The target is a Knr4/Smi1-like domain-containing protein.

Target sequence: MVDEFIQWLSAQNWKVIPAETATPIPEDVLSRYGHAIPQSWLNFAGKLAKCEDQTGNKWFLVGPDFKPAKTEDDWSWNELELMGLDAAGKDKKWAKEVTDFWDTHFPIYLCTDPEYYYYAIDIEDGSVITSTEPDFEERAKHVAGSFPEFLAKIVSGAIKL

Starting minibinder sequence: MDEEERMRLLRRARRLETKIERIERRYEKYKNDPDIDPSILEDMEEKIKEYKKELEEVEKKLQ

Folding the sequences together gives this model.
Amino acid sequence: MVDEFIQWLSAQNWKVIPAETATPIPEDVLSRYGHAIPQSWLNFAGKLAKCEDQTGNKWFLVGPDFKPAKTEDDWSWNELELMGLDAAGKDKKWAKEVTDFWDTHFPIYLCTDPEYYYYAIDIEDGSVITSTEPDFEERAKHVAGSFPEFLAKIVSGAIKL
Amino acid sequence: MDEEERMRLLRRARRLETKIERIERRYEKYKNDPDIDPSILEDMEEKIKEYKKELEEVEKKLQ
Repeated sequence: MVDEFIQWLSAQNWKVIPAETATPIPEDVLSRYGHAIPQSWLNFAGKLAKCEDQTGNKWFLVGPDFKPAKTEDDWSWNELELMGLDAAGKDKKWAKEVTDFWDTHFPIYLCTDPEYYYYAIDIEDGSVITSTEPDFEERAKHVAGSFPEFLAKIVSGAIKL
Repeated sequence: MDEEERMRLLRRARRLETKIERIERRYEKYKNDPDIDPSILEDMEEKIKEYKKELEEVEKKLQ
């Protein structure tokens, strides 16, 4: 499914750049999720150096995206979590709610225009969920039972990016 | 200004707008709750003010 999706997405005029060598996901990211990030996603993320639409405002997170941000305008892999922690400020209860959510939901896709939304893998069951701004950690909706099913739904048009 | 710089400023503005809306929604829930530490409300008010000032500056550059 992964290779077929990559071919299909390239045909949809996305910027899909193969990786010459896989960029590994940093160990601190893997351990944060108890090494439970699905292998299907790891295979997908390892095949690509870049996976974004023509505007750069919609992208799948792939191996190089997990490198530390170089400037404050660079997007961190966990930027939605960082935005939530910044908003929470001195509210330790709210900050804990943000951290608890992102400790169990691994982001795999981001959109920043015309509005912010994401897809993430629920680490507890491997399902894919989505939510939108301003409260990313609330009212998350289940959209697929697995990452391969998520990709299949995009190809079929059941999920529109 | 060039297109790359314009897009960077637009993304910064959208990030600020999301942050403002997020804090404002929570502030409305908190402002009448007697269990909320007043210093949390003060922090929220300061952040909203700072974000709105930053947003205004970005919007001026985009004009």

Every effect described here comes from comparing predicted interfaces, so structures and outcomes alike are computed, not measured.

The first variant makes R22K, I23Y and R26M in helix 1 of the starting binder and is expected to reduce affinity sharply. In the template, meaning the best design so far, binder Arg22 and Arg26 lie against target Trp94 and form salt bridges with nearby acidic residues, while Ile23 touches target Ala87. The variant cannot be placed reliably on the target, so its contacts are unknown and no single substitution can be blamed. The template stays.

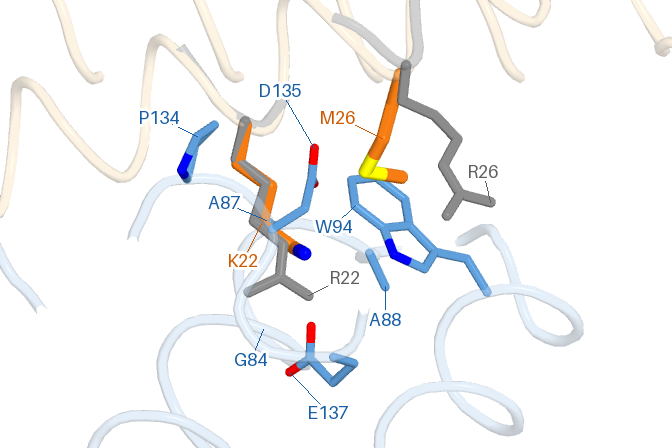
R22K and R26M, overlaid on the template's pose near target Ala87, Trp94, Asp135 and Glu137, with old side chains gray, new ones orange and target residues blue. Throughout, dashed lines are the polar contacts of just the one model drawn; the description keeps to bonds found in a majority of the models.

Combining R14Y, R26Y and Y30L in helix 1 is predicted to be very harmful. The original arginines pair with target Asp113, Glu97 and Glu138, and binder Tyr30 hydrogen-bonds to target Asp91. No dependable binding mode emerges for the variant. Removing positive charge opposite such an acidic surface may contribute, though the three effects cannot be separated.

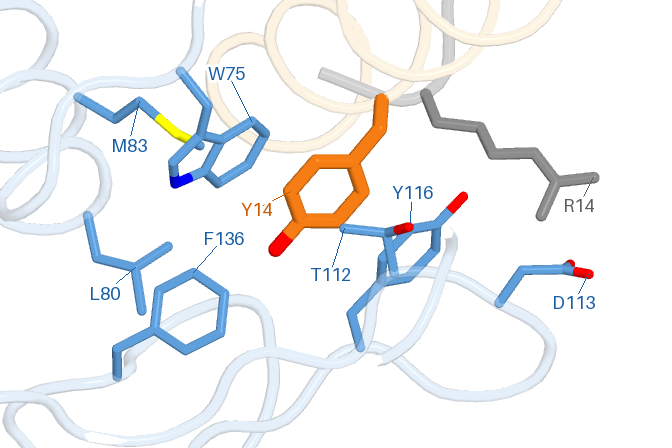
R14Y with target Trp75, Asp113 and Tyr116.

R12V, in helix 1, is predicted to be harmless. Binder Arg12 forms salt bridges with target Glu72 and Asp73, whereas valine only grazes Asp73, and binder Arg11 and Arg15 also lose hydrogen bonding. Exposed ion pairs often contribute little because water competes for both partners, which may apply on this target loop. A tie leaves the template unchanged.

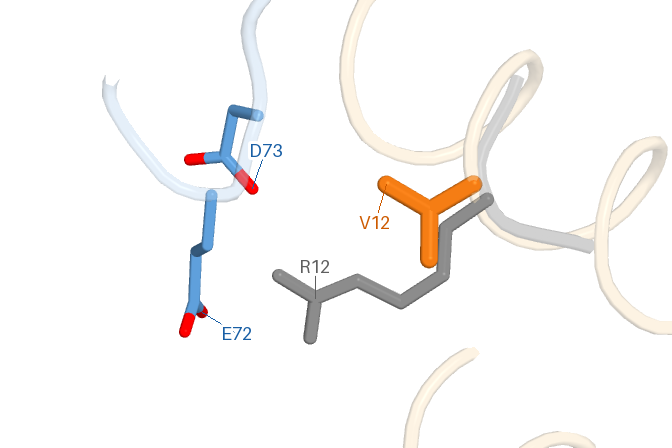
R12V beside target Glu72 and Asp73.

A variant joining R26H in helix 1 with I40V and Y51R in helix 2 is expected to hurt badly. His26 still rests on target Trp94 and hydrogen-bonds to Asp135, but the salt bridges to target Glu97 and Glu138 are gone. Val40 loses touch with target Asp91, and Arg51 replaces a hydrogen bond to target Asp86 with a salt bridge. Each large setback so far removes binder Arg26, making its long, charged side chain a plausible anchor.

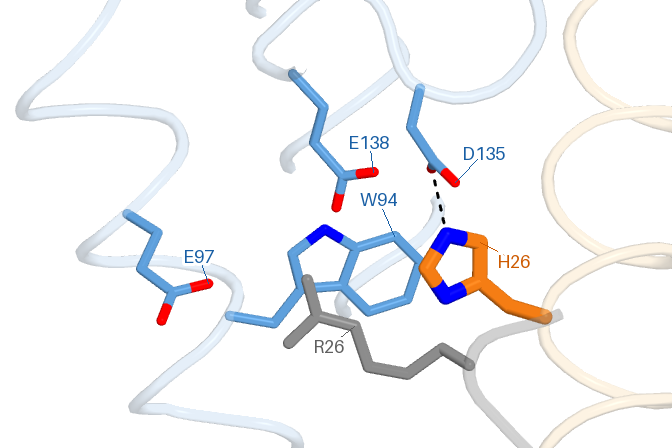
R26H among target Trp94, Glu97, Asp135 and Glu138.

Introducing D43W into helix 2 is expected to reduce affinity. Binder Asp43 hydrogen-bonds to the backbone of target Lys90. Tryptophan spreads across target residues Ala87 to Lys90 but gives up that bond, and binder Lys47 loses its own to the backbone of target Asp86. Covering more surface apparently does not repay the loss of these well-placed polar contacts.

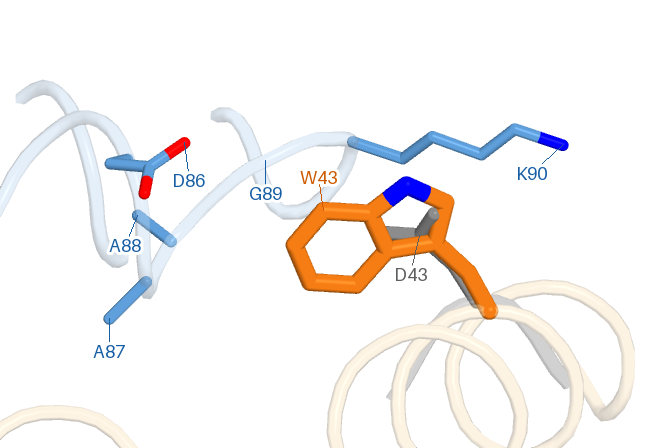
D43W along the target segment from Asp86 to Lys90.

T18L, midway along helix 1, is expected to leave affinity about the same. Binder Thr18 sits against target Met83 and Phe136 and hydrogen-bonds to Glu133. Leucine gives up that bond while reaching further, to target Tyr116 and Pro134, and binder Arg11 loses its hydrogen bond to target Asn57. The gains and losses may cancel, and the template keeps threonine.

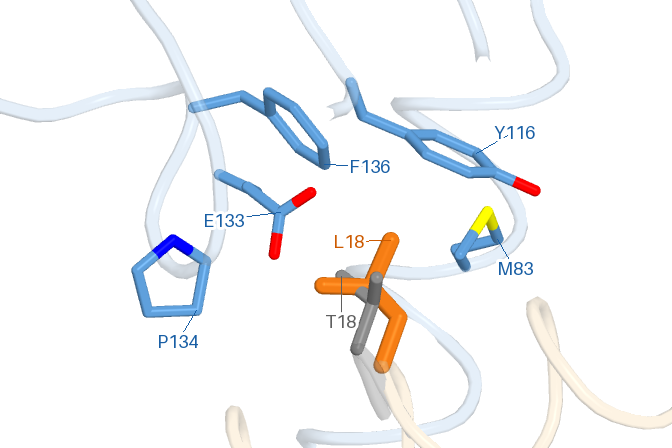
T18L with target Met83, Tyr116, Glu133, Pro134 and Phe136.

Near the start of helix 1, M7Q is predicted to be neutral. Neither methionine nor glutamine makes a persistent contact with the target, so the change in polarity has little to act on.

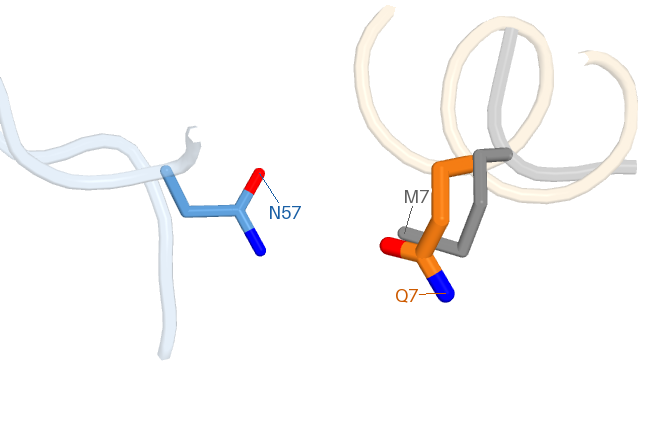
M7Q and target Asn57.

The helix 1 substitution R15K is expected to neither help nor hurt. Lysine keeps the salt bridge to target Glu79 and the contact with Met83, and it lies against target Trp75. Arginine's hydrogen bond to the backbone of target Glu72 disappears, as does binder Arg12's pairing with that residue. A positive charge on a long aliphatic stem seems sufficient here. Arg15 stays in the template.

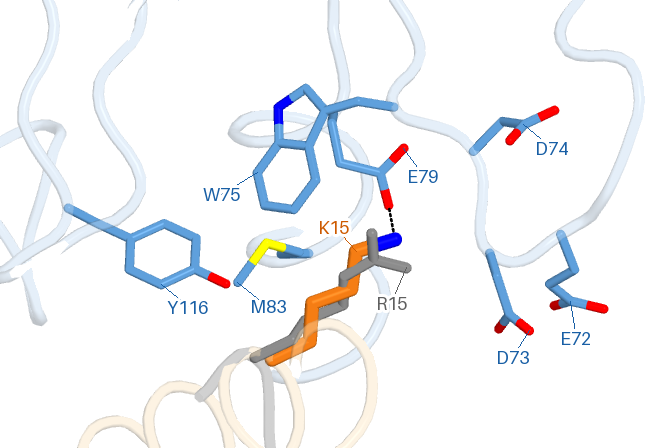
R15K near target Glu72, Trp75, Glu79 and Met83.

Together, R11L, R15V and R26P in helix 1 are predicted to be severely harmful. They remove the side chains that hydrogen-bond to target Thr55 and Asn57 and pair with target Glu79, Glu97 and Glu138. The resulting complex is too uncertain to interpret. Proline also lacks the backbone NH that a helix relies on, so it could disturb the binder's own shape.

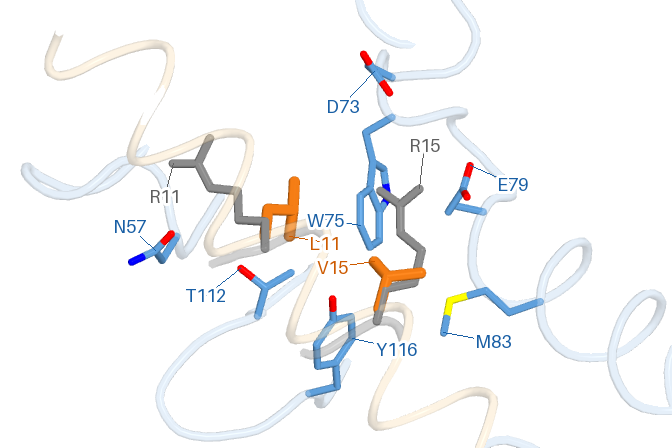
R15V and R11L with target Asn57, Asp73, Glu79 and Met83.

The next variant carries E21D and R25K in helix 1 and Y51F in helix 2, and it is expected to enhance affinity. Asp21 and Lys25 draw back from target Pro134. Lys25 keeps the salt bridge to target Asp135, here without arginine's close approach to the like-charged target Arg139. Phe51 rests on target Asp86 instead of hydrogen-bonding to it.

Elsewhere, binder Arg15 settles against target Glu79 and Tyr116 and binder Lys19 against target Asp86, while binder Arg8 releases target Asp73. The benefit cannot be assigned to any one substitution, and all three enter the new template.

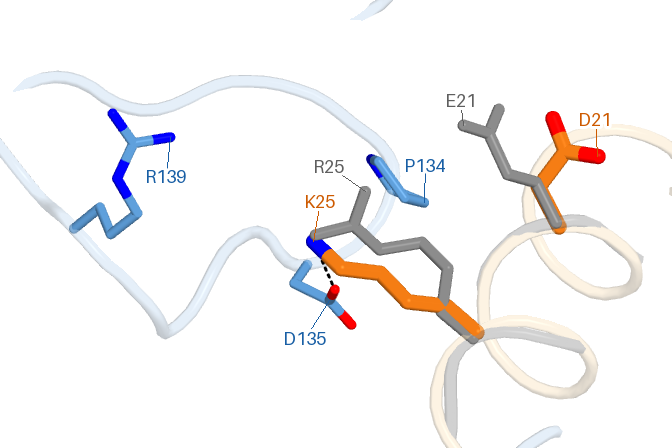
R25K and E21D beside target Pro134, Asp135 and Arg139.

Reversing one of them with K25R is predicted to be harmless. Arginine keeps the salt bridge to target Asp135 and regains contact with Pro134. This suggests that the preceding gain owes more to E21D, Y51F or both than to the lysine. The template retains Lys25.

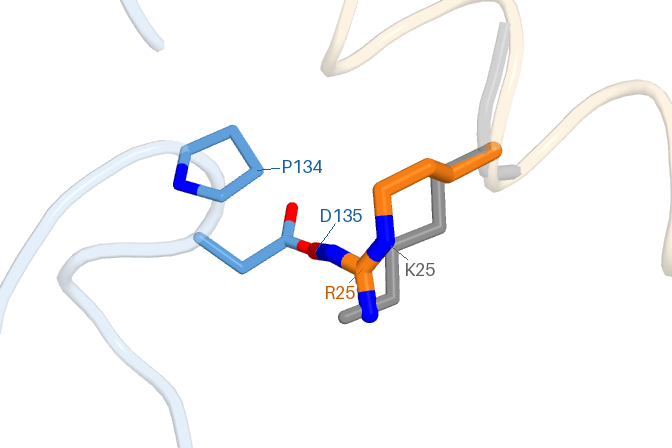
K25R with target Pro134 and Asp135.

In helix 2, I40L is expected to have little effect on affinity. Both isomers lie against target Asp91. Binder Asp43 trades its backbone hydrogen bond with target Lys90 for a salt bridge, and binder Met44 leaves target Trp94, while binder Arg8 returns to target Asp73. These shifts appear to balance, and Ile40 stays.

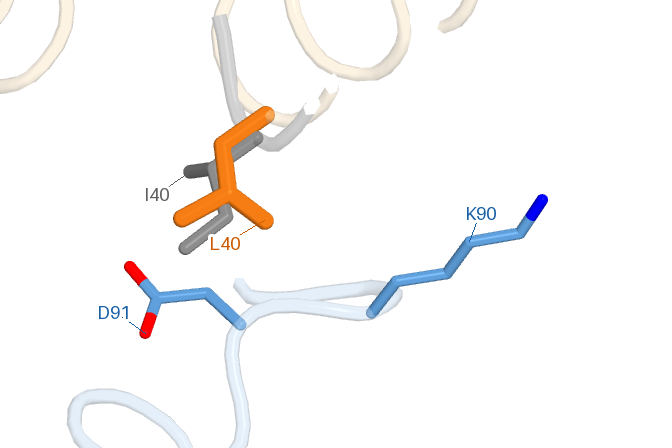
I40L next to target Lys90 and Asp91.

R14N, in helix 1, is predicted to be neither helpful nor harmful. In the current template, binder Arg14 pairs with target Glu133, hydrogen-bonds to the backbone of Pro114 and leans on Tyr116. Asparagine preserves only the Tyr116 contact. The arginine had a different partner in the starting design, which may indicate a mobile side chain with dispensable polar contacts. The substitution is not adopted.

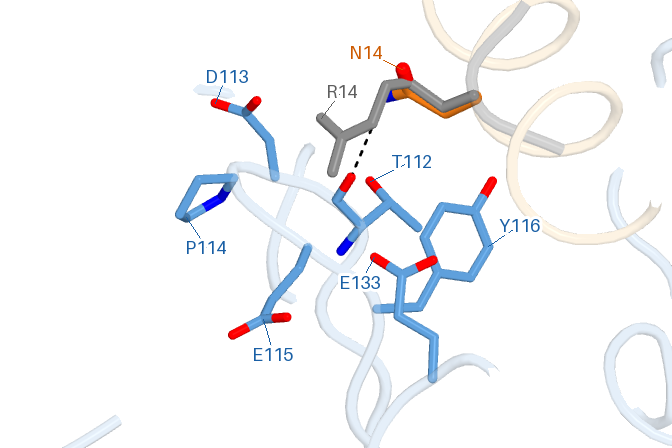
R14N near target Pro114, Tyr116 and Glu133.

M44V, in helix 2, is expected to hurt. Binder Met44 reaches target Trp94, whereas valine makes no lasting contact. Despite some gains elsewhere, binder Arg26 loses its salt bridge to target Glu138, Ile40 its contact with target Asp91, and Asp43 its hydrogen bond to target Lys90. Since I40L lost the same Trp94 contact without penalty, the cost may lie in this wider loosening, or in valine's weaker preference for helices. Methionine remains.

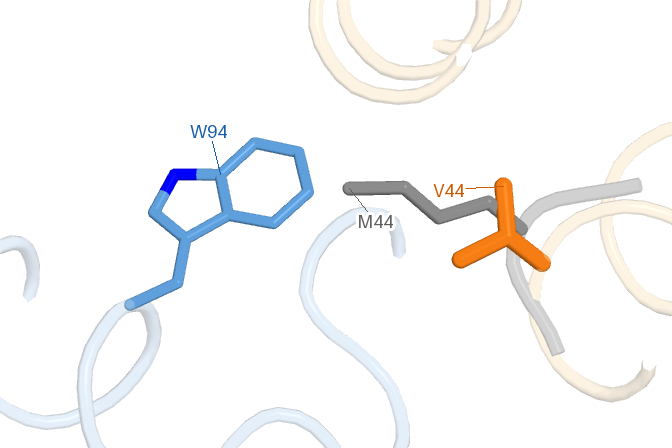
M44V and target Trp94.

With R12K in helix 1, affinity is expected to hold steady. Lysine keeps the salt bridge to target Asp73 but not to Glu72, and binder Arg8 and Arg15 gain contacts with that same aspartate. Like the earlier valine, it points to a tolerant position, and the template is unchanged.

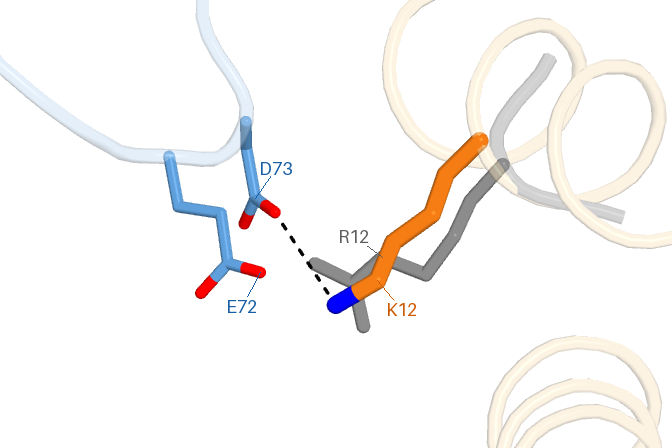
R12K beside target Glu72 and Asp73.

Placing T18V in helix 1 is predicted to be helpful. Valine has nearly threonine's shape, with a methyl replacing the hydroxyl. It forfeits the hydrogen bond to target Glu133 but still touches that residue, keeps target Met83 and Phe136, and adds Tyr116. Binder Arg8 and Arg15 also engage target Asp73, although binder Arg14 and Arg15 lose some contact with aromatic rings.

This largely hydrophobic patch seems to favor a compact nonpolar group. The larger leucine brought no gain, albeit on an earlier template. Val18 is carried forward.

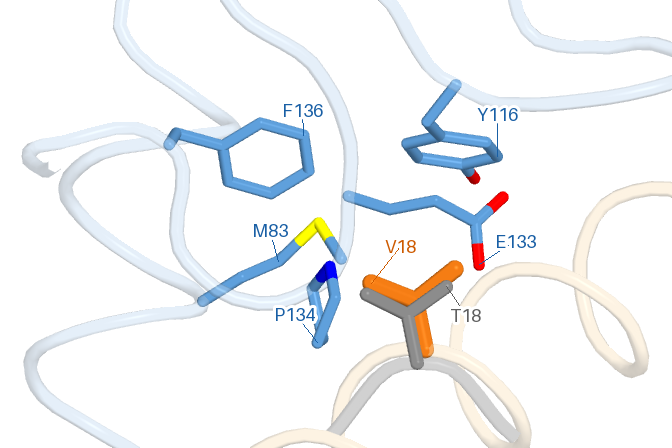
T18V among target Met83, Tyr116, Glu133 and Phe136.

The helix 1 combination M7Y, R22F and R26A is expected to reduce affinity greatly. Binder Met7 only brushes target Asn57, but Arg22 and Arg26 both contact target Trp94 and pair with target glutamates. The variant has no trustworthy placement. Because Arg26 is again removed, the result says little about phenylalanine at position 22 on its own, and the template stands.

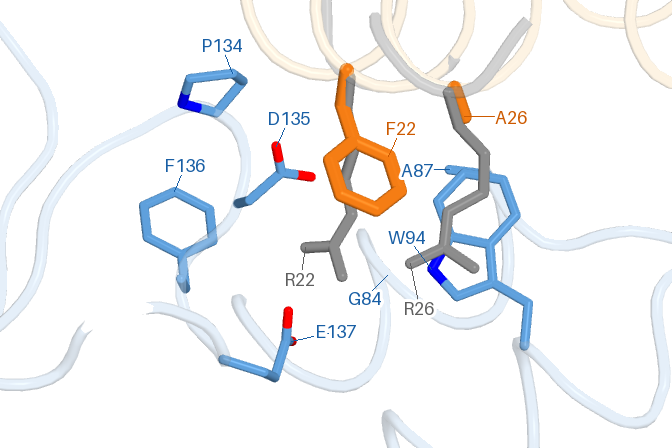
R22F and R26A, overlaid on the template's pose near target Ala87, Trp94, Pro134 and Glu137.

R22M alone, in helix 1, is expected to enhance affinity. Binder Arg22 lies against target Ala87, Trp94 and Pro134 and forms a salt bridge with Glu137. Methionine gives up the ion pair, keeps those nonpolar contacts and adds target Met83, Gly84 and Phe136. The site looks like a hydrophobic pocket with an acidic rim, which a flexible, uncharged chain probably fills better. The earlier setbacks involving this position are therefore unlikely to reflect a need for its charge. Met22 joins the template.

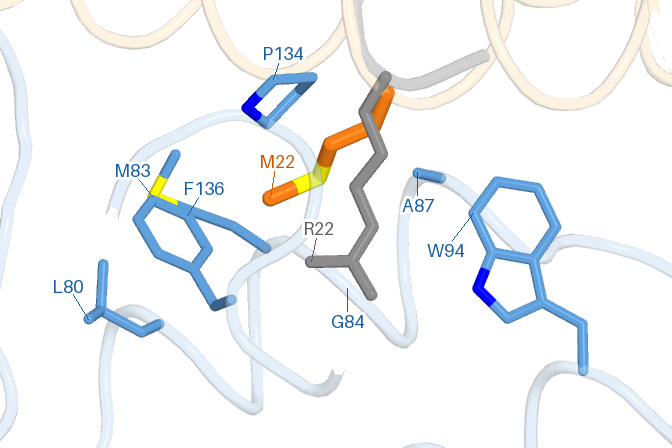
R22M with target Met83, Gly84, Ala87, Trp94, Pro134 and Phe136.

The best design overall carries T18V, E21D, R22M, R25K and Y51F. It is predicted to bind far better than the starting minibinder, with a confidently modelled interface.

Final sequence: MDEEERMRLLRRARRLEVKIDMIEKRYEKYKNDPDIDPSILEDMEEKIKEFKKELEEVEKKLQ

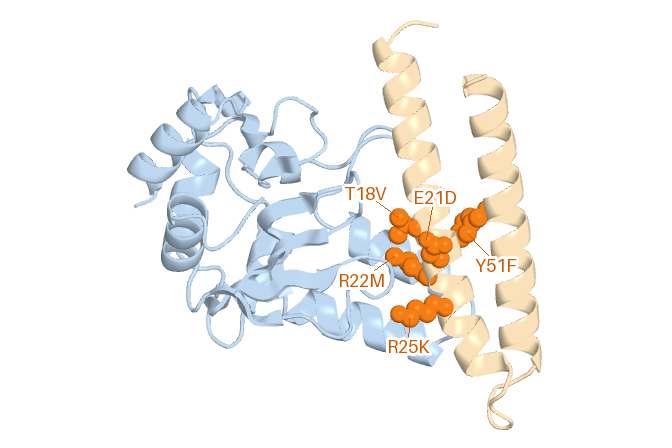
The final complex, with the target pale blue, the binder pale orange and the side chains changed by T18V, E21D, R22M, R25K and Y51F as orange spheres.

For this target, the predictions favor a helix with a nonpolar center flanked by positive charges. The clearest evidence is at binder positions 18 and 22, where compact valine and flexible methionine each help as single substitutions, together covering target Met83, Ala87, Trp94, Tyr116, Pro134 and Phe136. Around them, arginine or lysine serves at position 15, facing target Glu79, and at position 25, facing target Asp135. Binder Arg26, which spans target Trp94, Glu97 and Glu138, is worth preserving: every variant lacking it fares far worse, although it is never changed alone.

On helix 2, the predictions favor keeping Asp43 for its backbone hydrogen bond and the long Met44, while position 40 accepts isoleucine or leucine. Binder Lys19 and Lys47 pair with target Asp86 but are untested, and binder Asp21 and Phe51 are supported only as part of a combination. Positions 7, 12 and 14 tolerate the single substitutions tried, even where salt bridges are lost. The changes to avoid are bulky tryptophan at 43, short, branched valine at 44, and combinations that strip away Arg26.